An exposed strand edge poses a chemical problem: its backbone offers hydrogen bonds, but a partner must also suit the mix of greasy and charged side chains around it. Such a site lies on this target, an archaeal protein containing a pyruvate/ketoisovalerate oxidoreductase catalytic domain.

Target sequence: MKLKFRLSGRGGQGIKFLGSALVRVAMEAQFYATLSVDYTPSVRGGPIFCDVILSSEEISYPFCDEDADIFIALDQEGFERASECICEKTISFIDSNTINKIAEKVIQKGIIHRVPLTKYADDNHVAKTVNLLSLGFLSEYLSENGKIDLKKEHYFQVFNKMPERFRDINIRSFQIGKTLYKESSHNFKS

Starting binder, 85 residues: DDEDILEVIKEILEDLKDGKEKNIKITIVVHPKKGKFIVFIIIRDNDGKRKLFVFRPGFNDDERKKYRKFANKVLDLIEKSDYDQ

The binder pairs its first strand with the target strand from Ala33 to Tyr39 and lays its second helix against target Lys16 to Glu28. Structures and outcomes alike are computed, not measured, with each mutation's effect inferred from how the predicted interface scores. Every mutant is made from the running best and compared with it.

Problem. What do K25Y and H31I do in the binder's first strand?

Solution. The mutant is inferior by the score and has no reliable pose. Lys25 had formed a salt bridge with target Asp38, and His31 had packed against target Tyr32 and Glu58. Neither replacement can carry a positive charge toward those acids, but either mutation could be responsible.

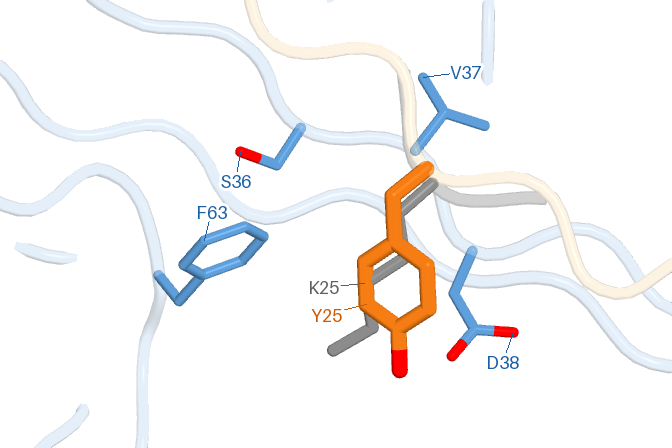
K25Y near target Ser36, Val37, Asp38 and Phe63, with the old side chain gray, the new one orange and target residues blue. Here and below, any dashes link polar atoms that lie close in one sampled model; only those that persist from model to model count as bonds in the text.

Problem. How does the binder fare with P32Y in a loop and E79S in its second helix?

Solution. Predicted affinity is far lower, with no dependable placement. Pro32 had rested on target Phe31, while Glu79 had hydrogen-bonded to target Ser20 and paired with Arg24. Serine lacks glutamate's reach and charge, though the loop change may matter as much.

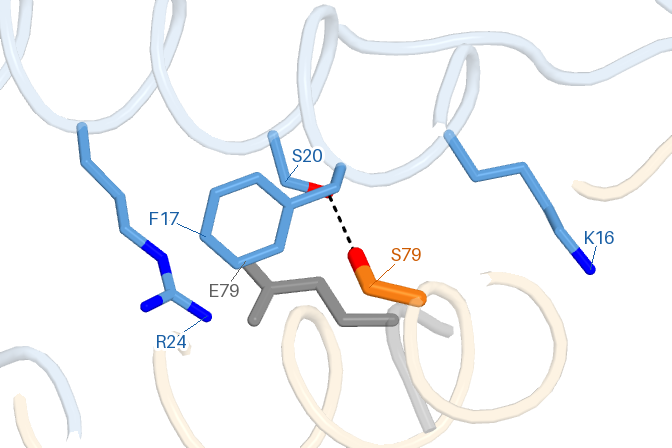
E79S beside target Lys16, Phe17, Ser20 and Arg24.

Problem. What happens with P32A alone?

Solution. This mutant is far inferior by the score, and its position is uncertain. Proline's ring probably both shapes the loop and packs against target Phe31, a double role that neither alanine nor tyrosine reproduces.

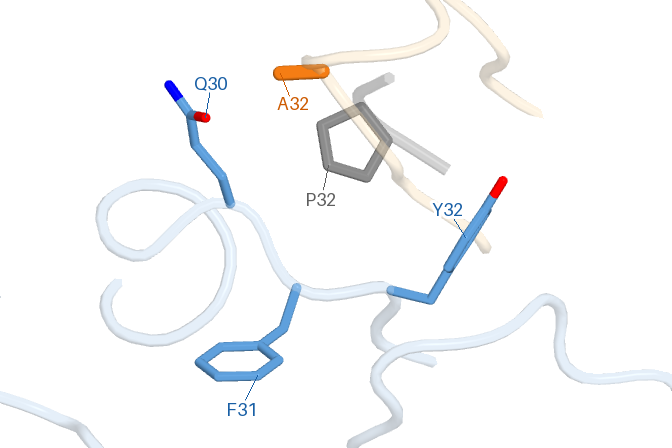
P32A with target Gln30, Phe31 and Tyr32.

Problem. What follows from H31A, at the end of the first strand?

Solution. Predicted affinity falls steeply, and no convincing complex emerges. Alanine removes the ring that lay against target Tyr32 and Glu58. Since the isoleucine mutant also lost its pose, histidine's flat, polar ring may matter more than bulk.

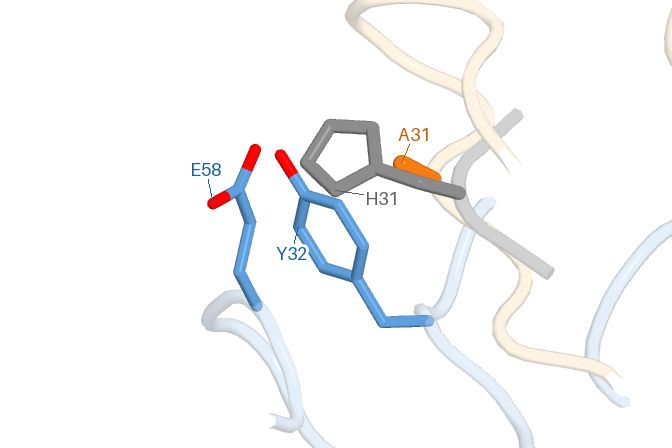
H31A next to target Tyr32 and Glu58.

Problem. What does F40Y, which adds a hydroxyl in the second strand, do?

Solution. The mutant is far superior by the score and becomes the running best. Phe40 had no consistent target contact, whereas Tyr40 packs against target Pro62 and Phe63. Elsewhere, binder Leu13 and Leu16 settle onto target Tyr39 as binder Ile24 leaves it, and Leu16 also reaches target Thr40. No hydrogen bond to the target appears for the hydroxyl, so better seating may explain the gain.

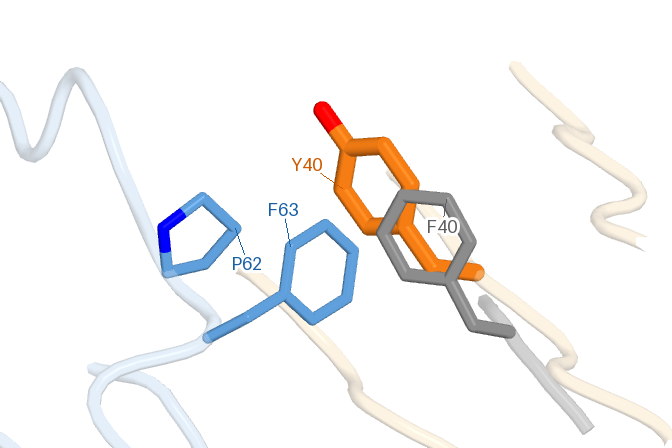
F40Y with target Pro62 and Phe63.

Problem. How do L75Y in the second helix and S81I just beyond it compare?

Solution. Predicted affinity is much lower, and the pose becomes unreliable. Leu75 had packed against target Arg24, while Ser81 had hydrogen-bonded to target Lys16 and touched Tyr39. Tyrosine may crowd the helix, and isoleucine has no hydroxyl to offer, but these effects cannot be separated.

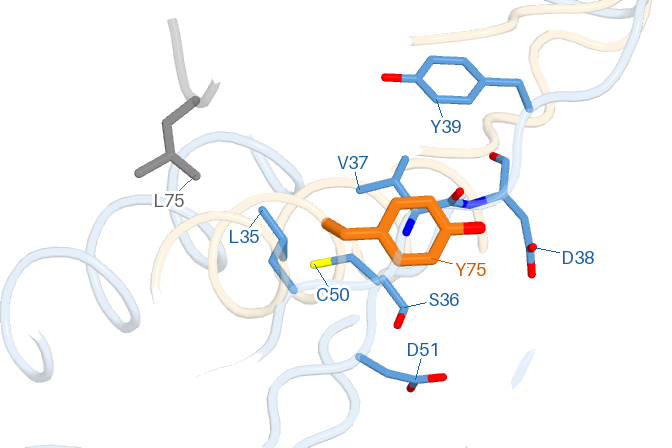
L75Y, laid onto the earlier design's pose, with target Leu35 to Tyr39, Cys50 and Asp51.

Problem. What comes of R68K, which keeps a positive charge in the second helix?

Solution. Predicted affinity is higher, so Lys68 is carried forward. Arg68 had bonded to the backbone of target Met27 and paired with Glu28, but also sat near the positive target Lys161. Lysine only grazes Glu28 here. Relief of repulsion may outweigh the lost bonds.

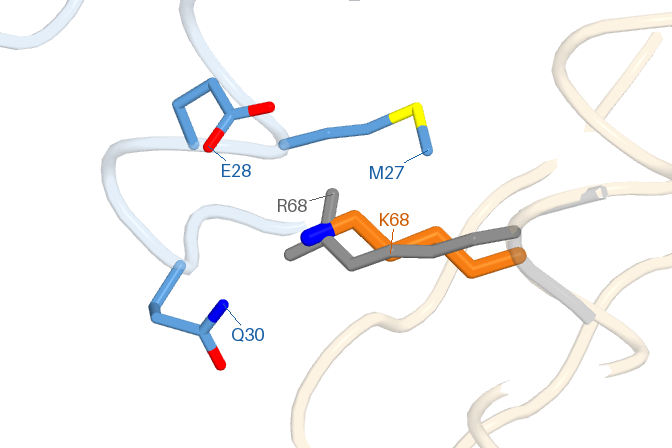
R68K near target Met27, Glu28 and Gln30.

Problem. What is the effect of V29A in the first strand with Q85Y at the C-terminus?

Solution. By the score, the pair is far inferior. Val29 had packed against target Thr34 and Pro62, whereas alanine scarcely reaches the target. Residue 85 makes only glancing contact before and after. Binder Leu13 and Leu16 also leave target Tyr39. Lost valine packing is a plausible cause, though it is not isolated.

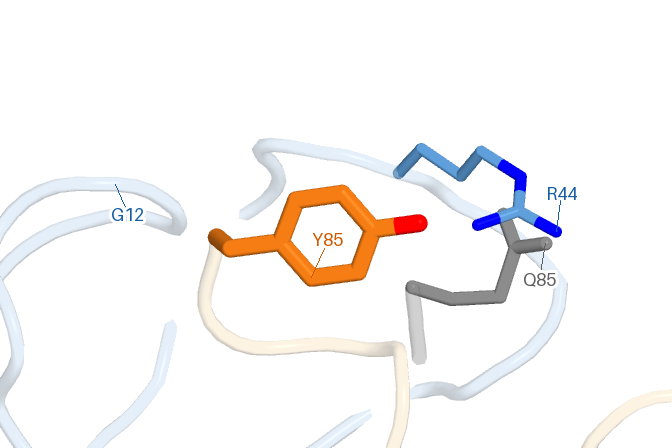
Q85Y near target Gly12 and Arg44, with the old binder laid onto the new pose.

Problem. What does I26V, one carbon shorter in the first strand, do?

Solution. Predicted affinity drops sharply. Valine keeps the backbone hydrogen bond to target Val37 but loses isoleucine's packing on target Tyr39, and binder Leu13 and Leu16 lose that ring too. The extra carbon apparently helps hold a hydrophobic cluster together.

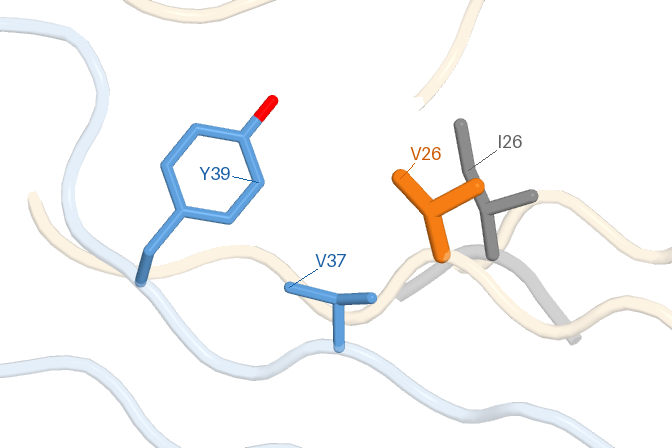
I26V beside target Val37 and Tyr39.

Problem. How does the binder respond to I24V in the first strand and D82G in the tail?

Solution. This mutant is superior by the score, and both mutations join the running best. Val24 preserves the backbone bond to target Tyr39. Asp82 had packed on target Lys16, which glycine merely brushes, and binder Ser81 now bonds to Lys16 through its backbone. A more flexible tail may help, but neither mutation can claim the credit alone.

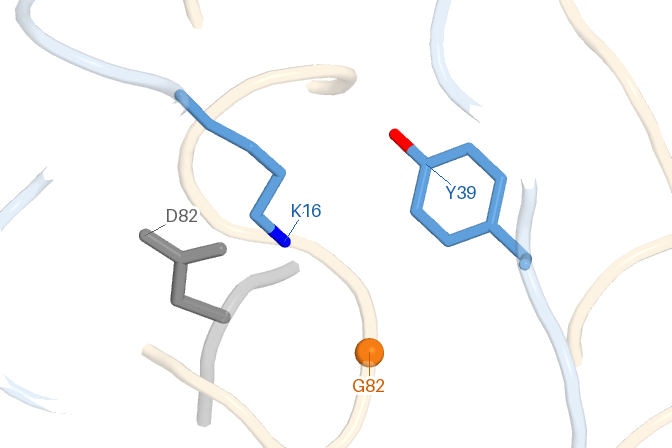
D82G with target Lys16 and Tyr39, the old binder laid onto the new pose.

Problem. What does I78M do in the second helix?

Solution. Predicted affinity is essentially unchanged, and Ile78 stays. Methionine keeps the packing on target Val37 and the backbone bond to Tyr39, and also reaches Leu35. Binder Asn23 loses its bond to the target Tyr39 backbone, perhaps offsetting that addition.

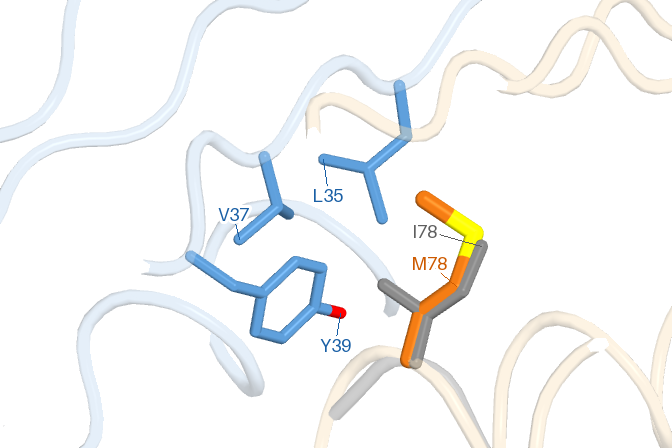
I78M with target Leu35, Val37 and Tyr39.

Problem. What results from I28W, midway along the first strand?

Solution. The mutant is far inferior by the score, with no trustworthy pose. Ile28 had both packed against target Leu35 and bonded to its backbone. Tryptophan is probably too large to fit without disturbing the strand pairing.

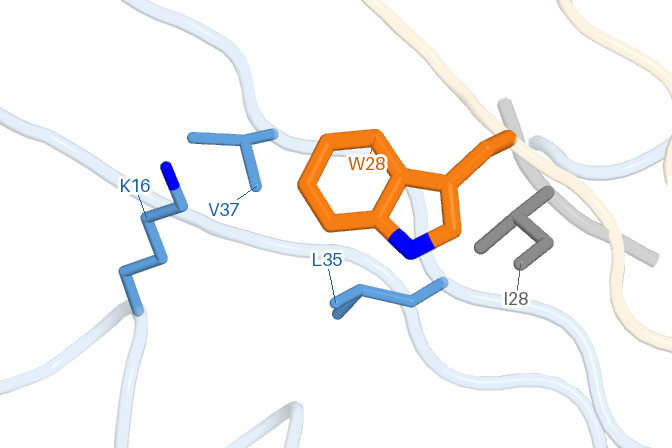
I28W near target Lys16, Leu35 and Val37.

Problem. How do K34D, a charge reversal in a loop, and Q85N fare together?

Solution. The score is about level, so neither is kept. Lys34 had formed a salt bridge with target Glu58, while aspartate only skims target Tyr32. Asn85 has no lasting contact, and binder Asp84 gains packing on target Lys16. The bridge seems dispensable, perhaps because water competes for exposed charges.

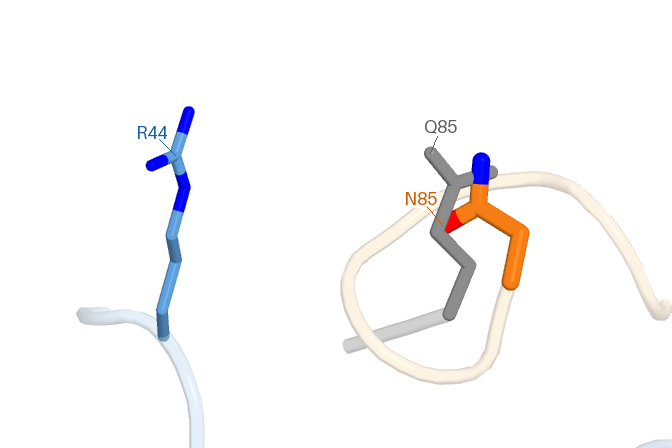
Q85N near target Arg44.

Problem. What happens when I26V is combined with the loop mutation K33P?

Solution. Predicted affinity is far lower. Pro33 packs on target Tyr32 as lysine did, but Val26 again loses target Tyr39, along with binder Leu13 and Leu16. This echoes I26V alone, making it the likely cause.

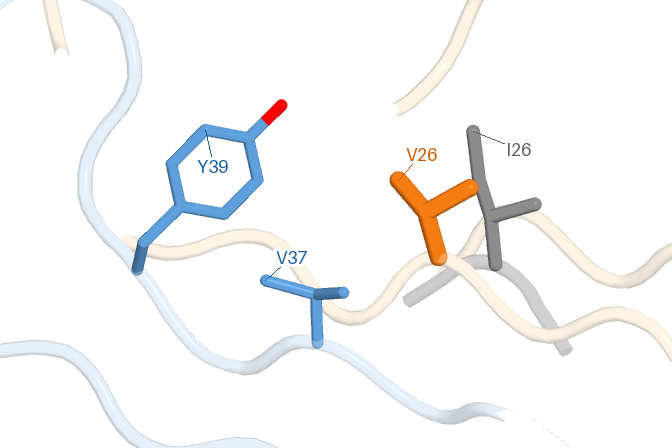
I26V with target Val37 and Tyr39.

Problem. What does Q85N do by itself?

Solution. It makes no appreciable difference to the score and is not retained. Glutamine had grazed target Gly12 and Arg44, and asparagine grazes Gly14, suggesting that this terminal side chain contributes little.

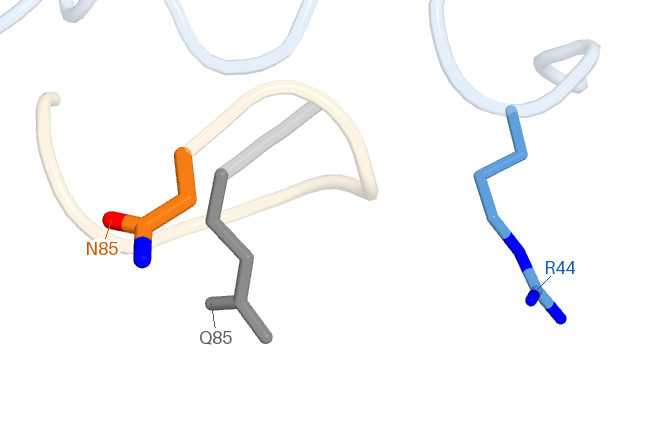
Q85N and target Arg44.

Problem. What is the outcome of L13Y in the first helix?

Solution. Predicted affinity is much lower. Leu13 had packed on target Tyr39, but tyrosine finds no steady contact, and binder Leu16 loses target Tyr39 and Thr40. The larger, more polar ring probably fits the cluster poorly.

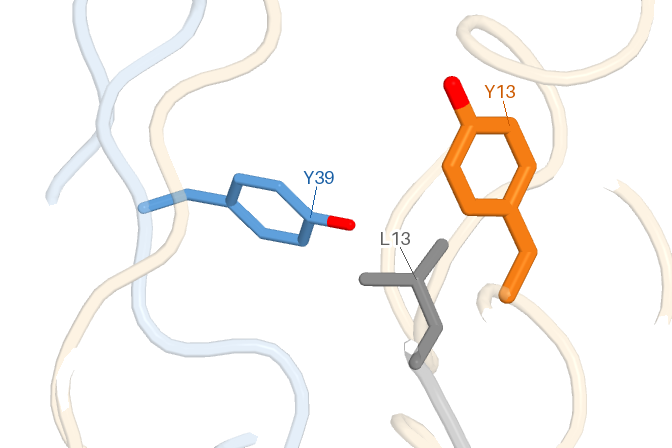
L13Y beside target Tyr39.

The best design overall carries I24V, F40Y, R68K and D82G. It is far superior to the start by the score and has a confidently predicted interface, in which Lys68 packs on target Met27 and forms a salt bridge with Glu28.

Final sequence: DDEDILEVIKEILEDLKDGKEKNVKITIVVHPKKGKFIVYIIIRDNDGKRKLFVFRPGFNDDERKKYKKFANKVLDLIEKSGYDQ

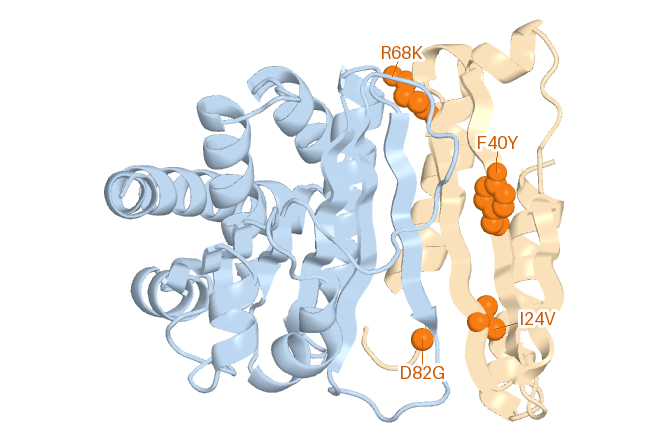
The final complex, with the target pale blue, the binder pale orange and side chains that differ from the start as orange spheres.

The predictions favor a binder whose residues 24, 26, 28 and 30 pair backbone to backbone with target Tyr39, Val37, Leu35 and Ala33. Target Tyr39 appears to want the aliphatic side chains of binder Leu13, Leu16 and Ile26 around it. Target Pro62 and Phe63 suit tyrosine at binder position 40, and target Phe31 and Tyr32 suit binder Pro32 and His31. On the binder's second helix, lysine is preferred to arginine at 68, and isoleucine or methionine serves at 78. Binder Val29, Leu75, Glu79 and Ser81 seem worth keeping, although each was changed only in a pair. Positions 34 and 85 appear more forgiving. The changes to avoid are shortening Ile26, placing large aromatics at 13 or 28, and stripping the rings from 31 or 32.